# Mutational analysis of an antibody Fv against a PilZ domain-containing protein

The binder covers a patch of β-strands and an adjoining loop on a PilZ domain-containing protein, where small and hydrophobic side chains lie among charged ones. All structures and binding outcomes here are predictions from modeled complexes, not measurements.

Target sequence: MDERRDKARHRVLKAGTIEFGGGAIDCTVRNLSDTGAALDVTSPVGIPEHFTLFVQADGTHLSCTVIWRKEKRIGVRFG

Starting Fv, numbered sequentially along each chain: VH: EVQLVQSGAEVKKPGSSVKVSCKASGGTFRNLFISWVRQAPGQGLEWMGVILVATGTTDYAQKFQGRVTITADESTSTAYMELSSLRSEDTAVYYCARAPASYDPTVLDYWGQGTLVTVSS VL: NFMLTQPHSVSESPGKTVTISCTRSSGSIDSKSVQWYQQRPGSAPTTVIYRGSNRPSGVPDRFSGSIDSSSNSASLTISGLKTEDEADYYCQSSDDDTDRAVFGGGTKLTVL

Here is the predicted structure of the unmutated complex.
């Protein structure tokens, strides 16, 4: 029951961009694993359930599905 | 031309606070990480913390957690580091340094000139 | 958490080559996460190597960086030593789990 959901998450500090049709929102990537991430945002308002995350330092684009939302943070699954 | 210009030297009493400024020019300020690094006399470099300007997200070294606050003001392209509850061991030169957001926050490419903070009775 | 260990001092004659080591105590050293800084007396640090082996504009090509994964170390190599190379040199890497900076203790280079 108390097993980690998937692979180990790393606490990171990376600049990211939440990209969706007609919009882009700055975020900070804080927890990152092979399967998901936690993203700090100024506000989750207007962020769709599906979007592309661009991680600037890595030059990677990741398809994301929102799993949970908090006031200034969202959790995503890749894919 | 990239430049980081810091505020002038300060002399402080134990138990007080200091706030050092770091004005950035020669780029787009919101696209930066700004880190603060200090160097006690005759000693090495010690990382204190960082801010991502675009989001205001901060991270601090455990040693300084609770005593350091890093902020940024986009309207003046200026970052600030405030250190509270000063002790004589906090006497050091305090540097700001930048990393482009396109890199990891630890890739420091330009440094400020340093600000000497002396803590004495 | 990890430490970066550098020799306290190194010295060498003008025109010769010196190598300054930087050994990571735990976890693997990542070739793309190592920076080197030069600090001349009384001056702020300046970046001479970033991301393992890249030189910023204006840094001479006699400065080079390398990684040795078998010894878990990075190296700064300075060939054709000049007296102006006399400075303190710091390696720096990031914590893989936190992206927090970790500095080595510094190496004083004397050019005799």
């Amino acid at each position: 029951m108390d097993e980690r959901r998937d692979k180990a998450r790393h606490r990171v500090l990376k600049a990211g961009t939440i990209e969706f049709g007609g919009g882009a929102i700055d975020c900070t990537v804080r927890n990152l694993s092979d399967t998901g991430a936690a993203l700090d945002v100024t506000s989750p308002v207007g962020i769709p359930e599906h979007f592309t995350l661009f991680v600037q330092a890595d030059g990677t684009h990741l398809s994301c599905t929102v799993i949970w939302r908090k006031e200034k943070r969202i959790g995503v699954r890749f894919g | 031309e990239v430049q980081l210009v810091q505020s002038g030297a300060e002399v402080k009493k134990p138990g007080s606070s200091v706030k050092v400024s770091c004005k950035a020019s020669g780029g787009t300020f919101r696209n930066l990480f700004i880190s603060w690094v200090r160097q006690a006399p005759g000693q090495g470099l010690e990382w204190m913390g960082v801010i991502l300007v675009a989001t205001g997200t901060t991270d601090y070294a455990q040693k300084f957690q609770g005593r350091v606050t890093i902020t940024a003001d986009e309207s003046t392209s200026t970052a600030y580091m405030e250190l509270s509850s000063l002790r004589s061991e906090d006497t050091a030169v305090y540097y700001c340094a930048r990393a482009p957001a396109s890199y990891d926050p630890t890739v420091l490419d330009y440094w400020g000139q340093g600000t000497l903070v002396t803590v004495s009775s | 958490n990890f430490m970066l260990t550098q020799p306290h001092s190194v010295s060498e004659s003008p025109g010769k080559t010196v190598t300054i080591s930087c050994t990571r105590s735990s976890g693997s050293i990542d070739s793309k996460s190592v920076q080197w800084y030069q600090q001349r007396p009384g001056s702020a640090p300046t970046t001479v190597i970033y991301r393992g082996s890249n030189r910023p504009s204006g840094v001479p090509d006699r400065f080079s960086g390398s990684i040795d994964s078998s010894s878990n170390s990075a190296s700064l190599t300075i060939s054709g030593l000049k007296t102006e190379d006399e400075a303190d040199y710091y390696c720096q890497s990031s914590d893989d789990d936190t992206d927090r900076a970790v500095f080595g203790g510094g190496t004083k280079l004397t050019v005799l």

Initially, heavy-chain CDR-H2 lies against target A15 and D26 to T28, while CDR-H1 reaches target L13, K14 and D26. CDR-H3 also meets target L13 and K14, and light-chain CDR-L3 follows target H10 to K14.

## Design 1

Heavy-chain F33L replaces a ring resting on target L13 and K14, and light-chain T98I alters a residue whose backbone hydrogen-bonds to that of target R11. In this model, the pair appears to leave the Fv much worse at binding, so the starting design is kept. No reliable complex emerges. Leucine may cover the target less well than the ring, although the mutations cannot be judged separately.

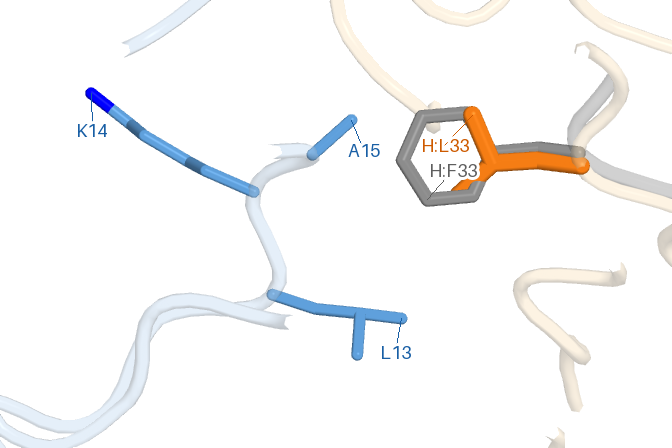
Heavy-chain F33L beside target L13, K14 and A15, with the old side chain gray, the new one orange and target residues blue. Only one of the repeated predictions is pictured each time, with dashes for its possible hydrogen bonds; the text counts only contacts that most of the models share.

## Design 2

This design combines heavy-chain T57S and D104P with light-chain D97V. Heavy-chain T57 hydrogen-bonds to target T28, and heavy-chain D104 forms a salt bridge with target K14 but lies near target D58. Light-chain D97 hydrogen-bonds to target H10 and R11. The combination is predicted to improve binding and becomes the best design so far.

Heavy-chain S57 bonds to both target T28 and D40, and heavy-chain P104 rests on target A57. Light-chain V97 only grazes the loop, and heavy-chain P105 leaves target L13. The added hydrogen bond and relief of charge repulsion may outweigh the lost contacts.

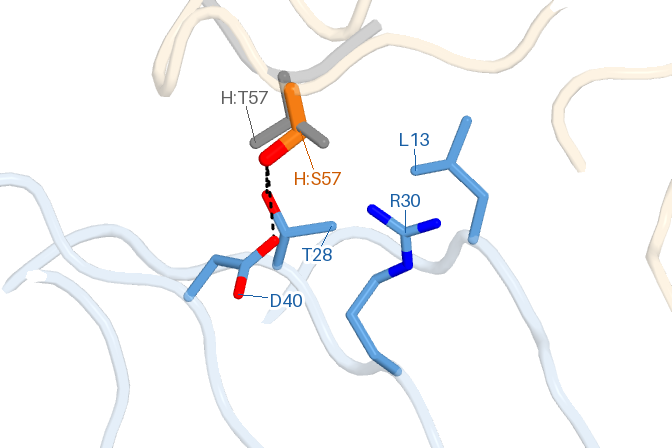
Heavy-chain T57S with target L13, T28, R30 and D40.

## Design 3

Heavy-chain L52V shortens a side chain lying against target A15 and T28, while heavy-chain D59Q neutralizes a salt-bridge partner of target R11. With both applied, predicted binding is reduced, and design 2 is retained. The valine contacts target L13 instead, and the glutamine makes little contact. Heavy-chain P105 regains target L13, but heavy-chain F33 loses target L13 and K14. Disturbed packing and the missing charge pair could both contribute.

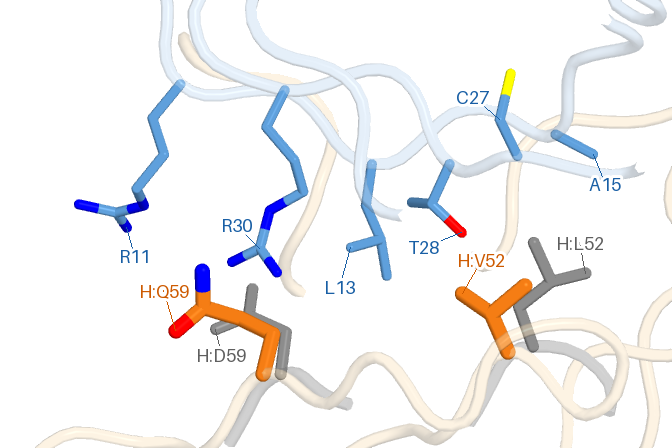
Heavy-chain L52V and D59Q with target R11, L13, A15 and T28.

## Design 4

Heavy-chain L52F enlarges the residue over target A15 and T28. Heavy-chain S102D and light-chain V97D add charge at positions that skim target Q56 and A57, and target H10 to V12, respectively. Modeled binding appears no better or worse, and the mutations are not kept.

The phenylalanine retains only target A15, and both aspartates stay peripheral. Heavy-chain T55 loses target D26, while light-chain D99 gains packing against target L13 and light-chain R100 no longer sits near target R11. Small gains and losses may cancel.

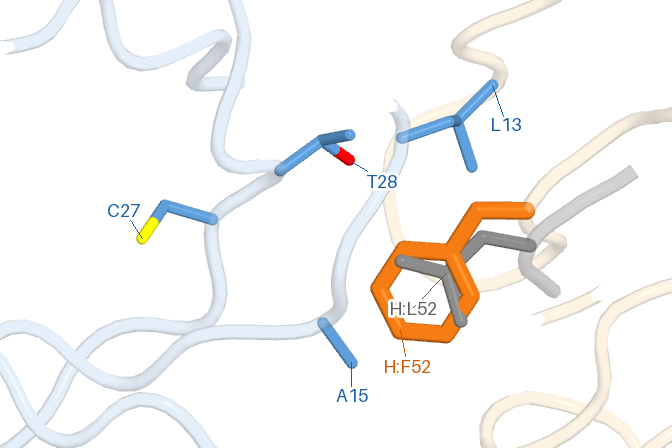
Heavy-chain L52F with target L13, A15, C27 and T28.

## Design 5

Heavy-chain L52F, over target A15 and T28, now accompanies heavy-chain V50N and T58W, at positions that brush target L13 and R30, respectively. The set appears to impair computed binding and is dropped.

The phenylalanine again keeps only target A15, the backbone of heavy-chain W58 hydrogen-bonds to target R30, and heavy-chain S57 gains packing against target D40. These contacts do not readily explain the decline, though a polar asparagine near target L13 could be costly.

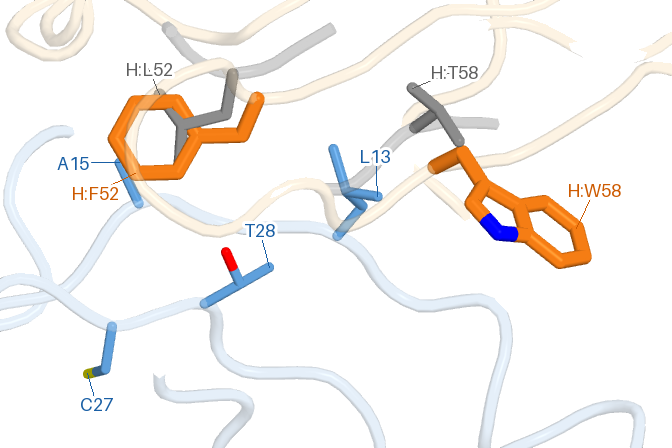
Heavy-chain L52F and T58W with target L13, A15, C27 and T28.

## Design 6

Heavy-chain A54H enlarges a residue seated against target D26, and heavy-chain S102W enlarges one at the edge of target Q56 and A57. With these mutations, binding is expected to be greatly reduced, and design 2 stands. The model cannot place the Fv with confidence, perhaps because one or both rings lack room.

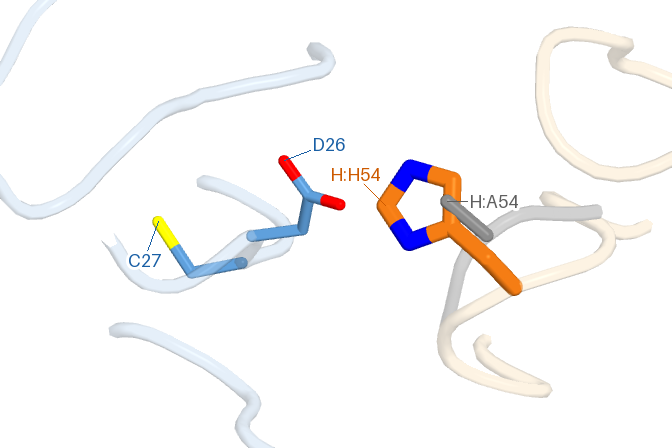
Heavy-chain A54H with target D26 and C27.

## Design 7

Heavy-chain S57H replaces the hydroxyl-bearing residue bonded to target T28 and D40, and heavy-chain D59L removes the charge paired with target R11. In this model, they leave the Fv far worse at binding and are discarded. No dependable binding mode is found. Histidine may crowd the serine's niche, and leucine cannot form the salt bridge.

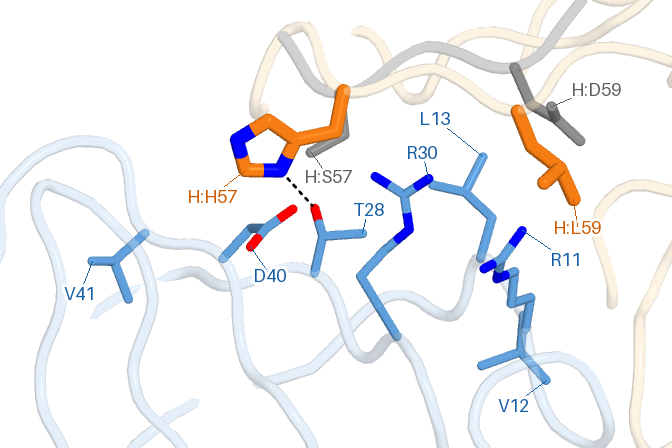
Heavy-chain S57H and D59L with target R11, T28, R30 and D40.

## Design 8

Light-chain D99P removes a hydrogen-bond partner of the target L13 backbone, and light-chain R100K alters a positive residue near the similarly charged target R11. The pair appears to have little effect on predicted binding and is not adopted. The proline packs against target L13, the lysine makes no lasting contact, and light-chain V97 gains target H10. New packing may offset the lost bond.

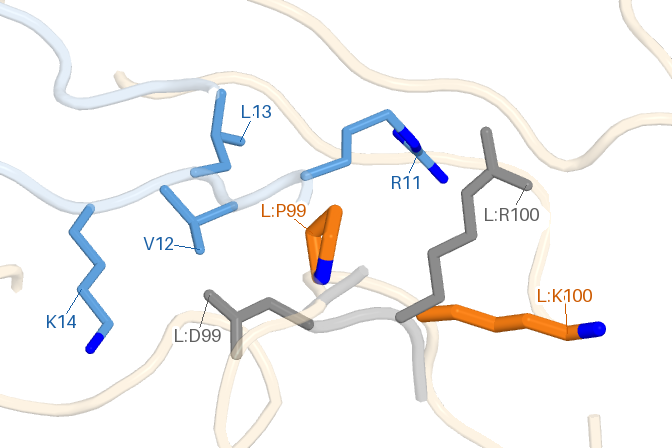
Light-chain D99P and R100K with target R11 to K14.

## Design 9

Heavy-chain S102G and light-chain T98D change residues in marginal contact, the former with target Q56 and A57 and the latter with target R11 to L13. With both applied, modeled binding is reduced, so design 2 remains. The glycine stays marginal, and the aspartate lies against target R11 without a salt bridge. The contacts offer no clear cause, but glycine may loosen CDR-H3.

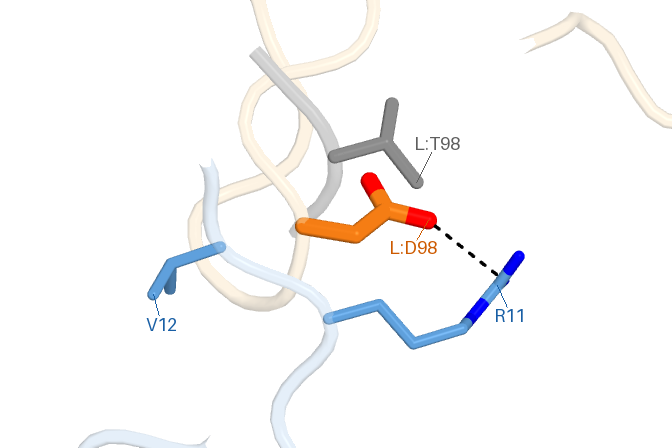
Light-chain T98D with target R11 and V12.

## Design 10

Heavy-chain F33L and L52R alter the residues covering target L13 and K14, and target A15 and T28, respectively. The Fv is predicted to bind far worse, and neither mutation is kept. Its placement is uncertain. Both designs containing F33L fare badly, suggesting that the ring matters, but a long, charged arginine could also disrupt packing.

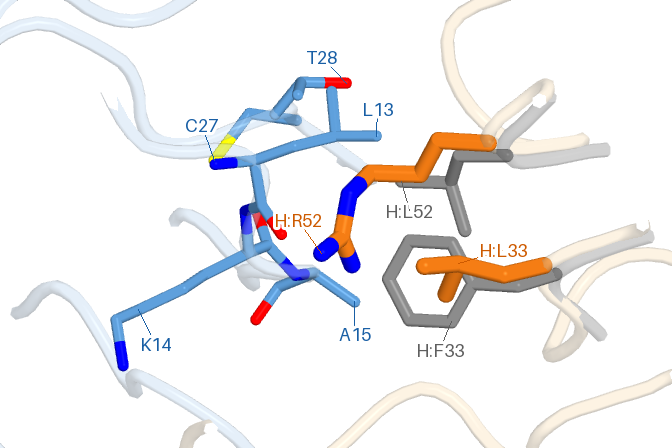
Heavy-chain L52R and F33L overlaid on the earlier pose, with target L13, K14, A15 and T28.

## Design 11

Heavy-chain L52I moves the branch point of the side chain over target A15 and T28, and heavy-chain D59T removes the acid facing target R11. Together they appear to impair computed binding severely and are rejected. No convincing complex forms. As in design 3, β-branching at heavy-chain position 52 coincides with removal of the salt bridge, and either may be responsible.

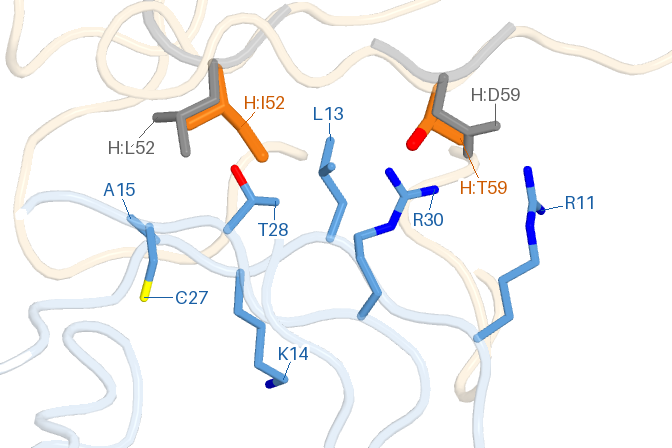
Heavy-chain L52I and D59T overlaid on the earlier pose, with target R11, A15, T28 and R30.

## Design 12

Heavy-chain R30K changes the salt-bridge partner of target D26, heavy-chain V50F adds bulk beside target L13, and light-chain R100L removes a positive charge near target R11. With all three applied, predicted binding falls sharply, leaving design 2 in place. The interface cannot be modeled reliably. Phenylalanine may crowd its neighbors, or lysine may reproduce the arginine's geometry poorly.

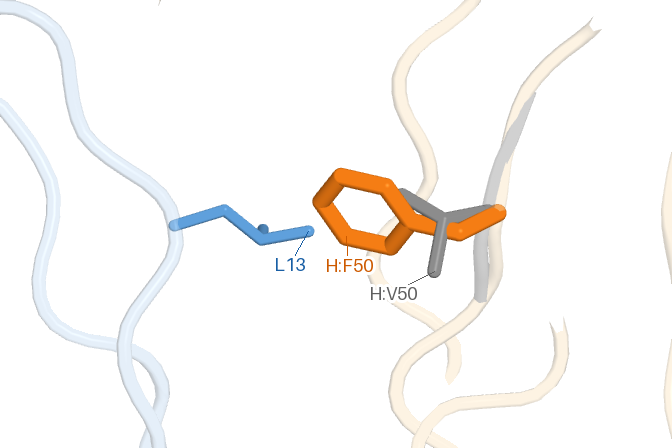
Heavy-chain V50F overlaid on the earlier pose, with target L13.

## Design 13

Heavy-chain L52H puts a polar ring at the position covering target A15 and T28, while light-chain S33P changes a CDR-L1 residue with no persistent target contact. In this model, the pair appears to leave the Fv far better at binding, and it becomes the best design so far.

The histidine keeps both packing contacts and adds a hydrogen bond to target T28. Heavy-chain S57 trades its bond to target T28 for one to target R30 and packs against target D40, while heavy-chain T55 loses target D26. This reorganized network plausibly explains the gain. The proline remains off the interface, but an indirect contribution cannot be excluded.

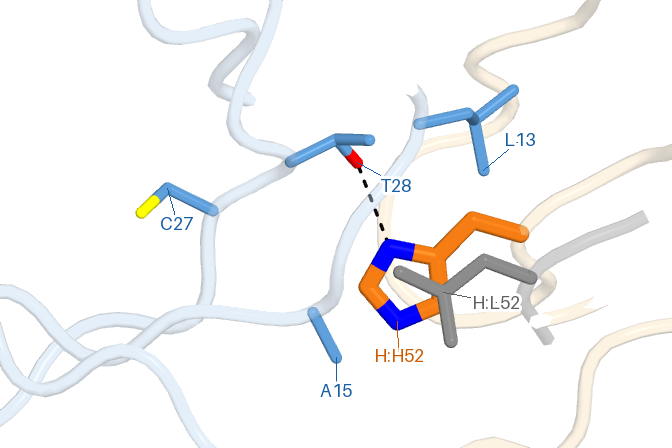
Heavy-chain L52H with target L13, A15, C27 and T28.

## Design 14

Heavy-chain V50N, A54P and S57F all fall in CDR-H2. The valine grazes target L13, the alanine meets target D26, and the serine engages target T28, R30 and D40. The mutations appear to impair modeled binding severely, so design 13 is kept. No trustworthy pose results. Phenylalanine cannot supply the serine's side-chain hydrogen bonding, and proline may distort the loop.

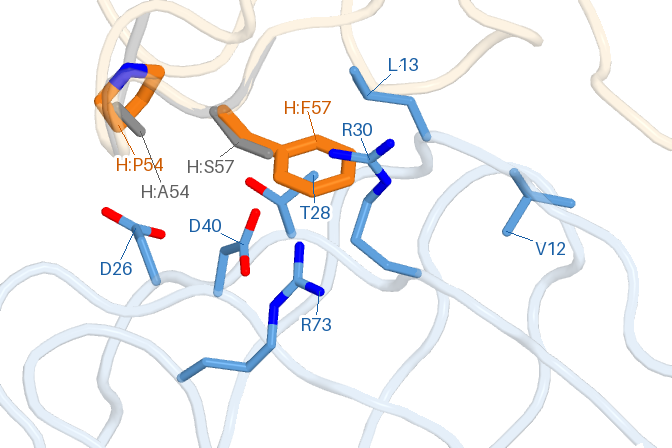
Heavy-chain S57F and A54P overlaid on the earlier pose, with target D26, T28, R30 and D40.

## Design 15

Heavy-chain F33I removes the ring over target L13 to A15, heavy-chain S57V replaces the residue bonded to target R30 and D40, and heavy-chain S102L alters one skimming target Q56 and A57. With these applied, expected binding is greatly reduced, and none is retained. The model settles on no clear complex, possibly because aromatic packing and hydrogen bonding are lost together.

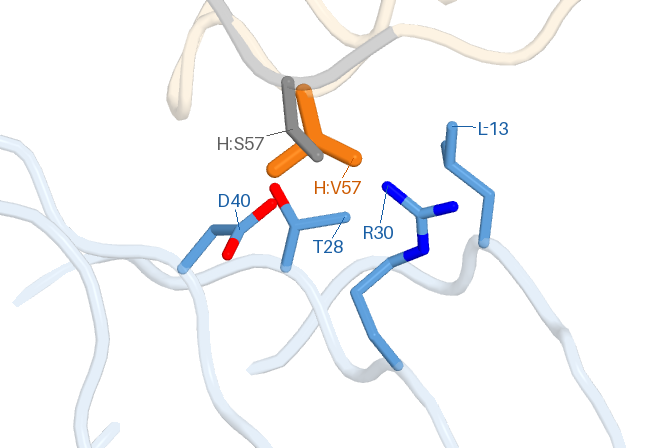
Heavy-chain S57V overlaid on the earlier pose, with target L13, T28, R30 and D40.

## Final design and target preferences

Design 13 is the best overall, with a confidently modeled interface and far better predicted binding than the start. It carries heavy-chain L52H, T57S and D104P and light-chain S33P and D97V.

Final Fv: VH: EVQLVQSGAEVKKPGSSVKVSCKASGGTFRNLFISWVRQAPGQGLEWMGVIHVATGSTDYAQKFQGRVTITADESTSTAYMELSSLRSEDTAVYYCARAPASYPPTVLDYWGQGTLVTVSS VL: NFMLTQPHSVSESPGKTVTISCTRSSGSIDSKPVQWYQQRPGSAPTTVIYRGSNRPSGVPDRFSGSIDSSSNSASLTISGLKTEDEADYYCQSSDDVTDRAVFGGGTKLTVL

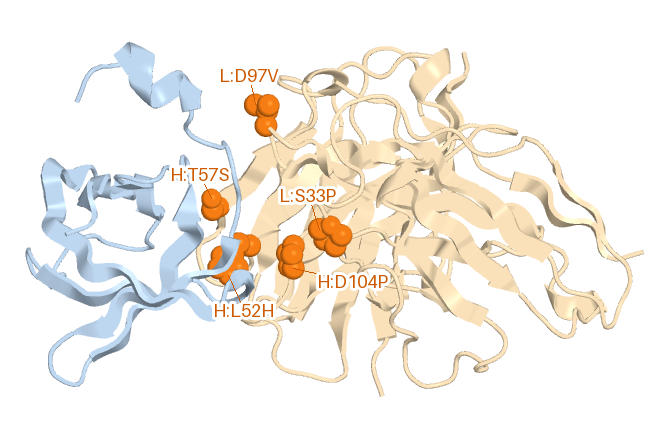
The final complex, with the target pale blue, the binder pale orange and side chains that differ from the start as orange spheres.

The predictions favor a heavy-chain interface that combines close packing with hydrogen bonds around target T28. In heavy-chain CDR-H2, this means a compact polar ring at H52, a small side chain at A54 and hydroxyls at T55 and S57, with the T58 backbone bonding to target R30. Around this core, aromatic heavy-chain F33 covers target L13 to A15, basic heavy-chain R30 pairs with target D26, and neutral heavy-chain P104 meets target A57. The light chain appears to contribute little direct contact.

Within the heavy chain, the predictions disfavor aliphatic replacements at position 33, asparagine or phenylalanine at 50, β-branched residues or arginine at 52, histidine or proline at 54, and bulky or nonpolar residues at 57. Every design replacing heavy-chain D59 also fares worse, although its salt bridge is not among the final contacts. Because each design combines mutations, these preferences remain inferences.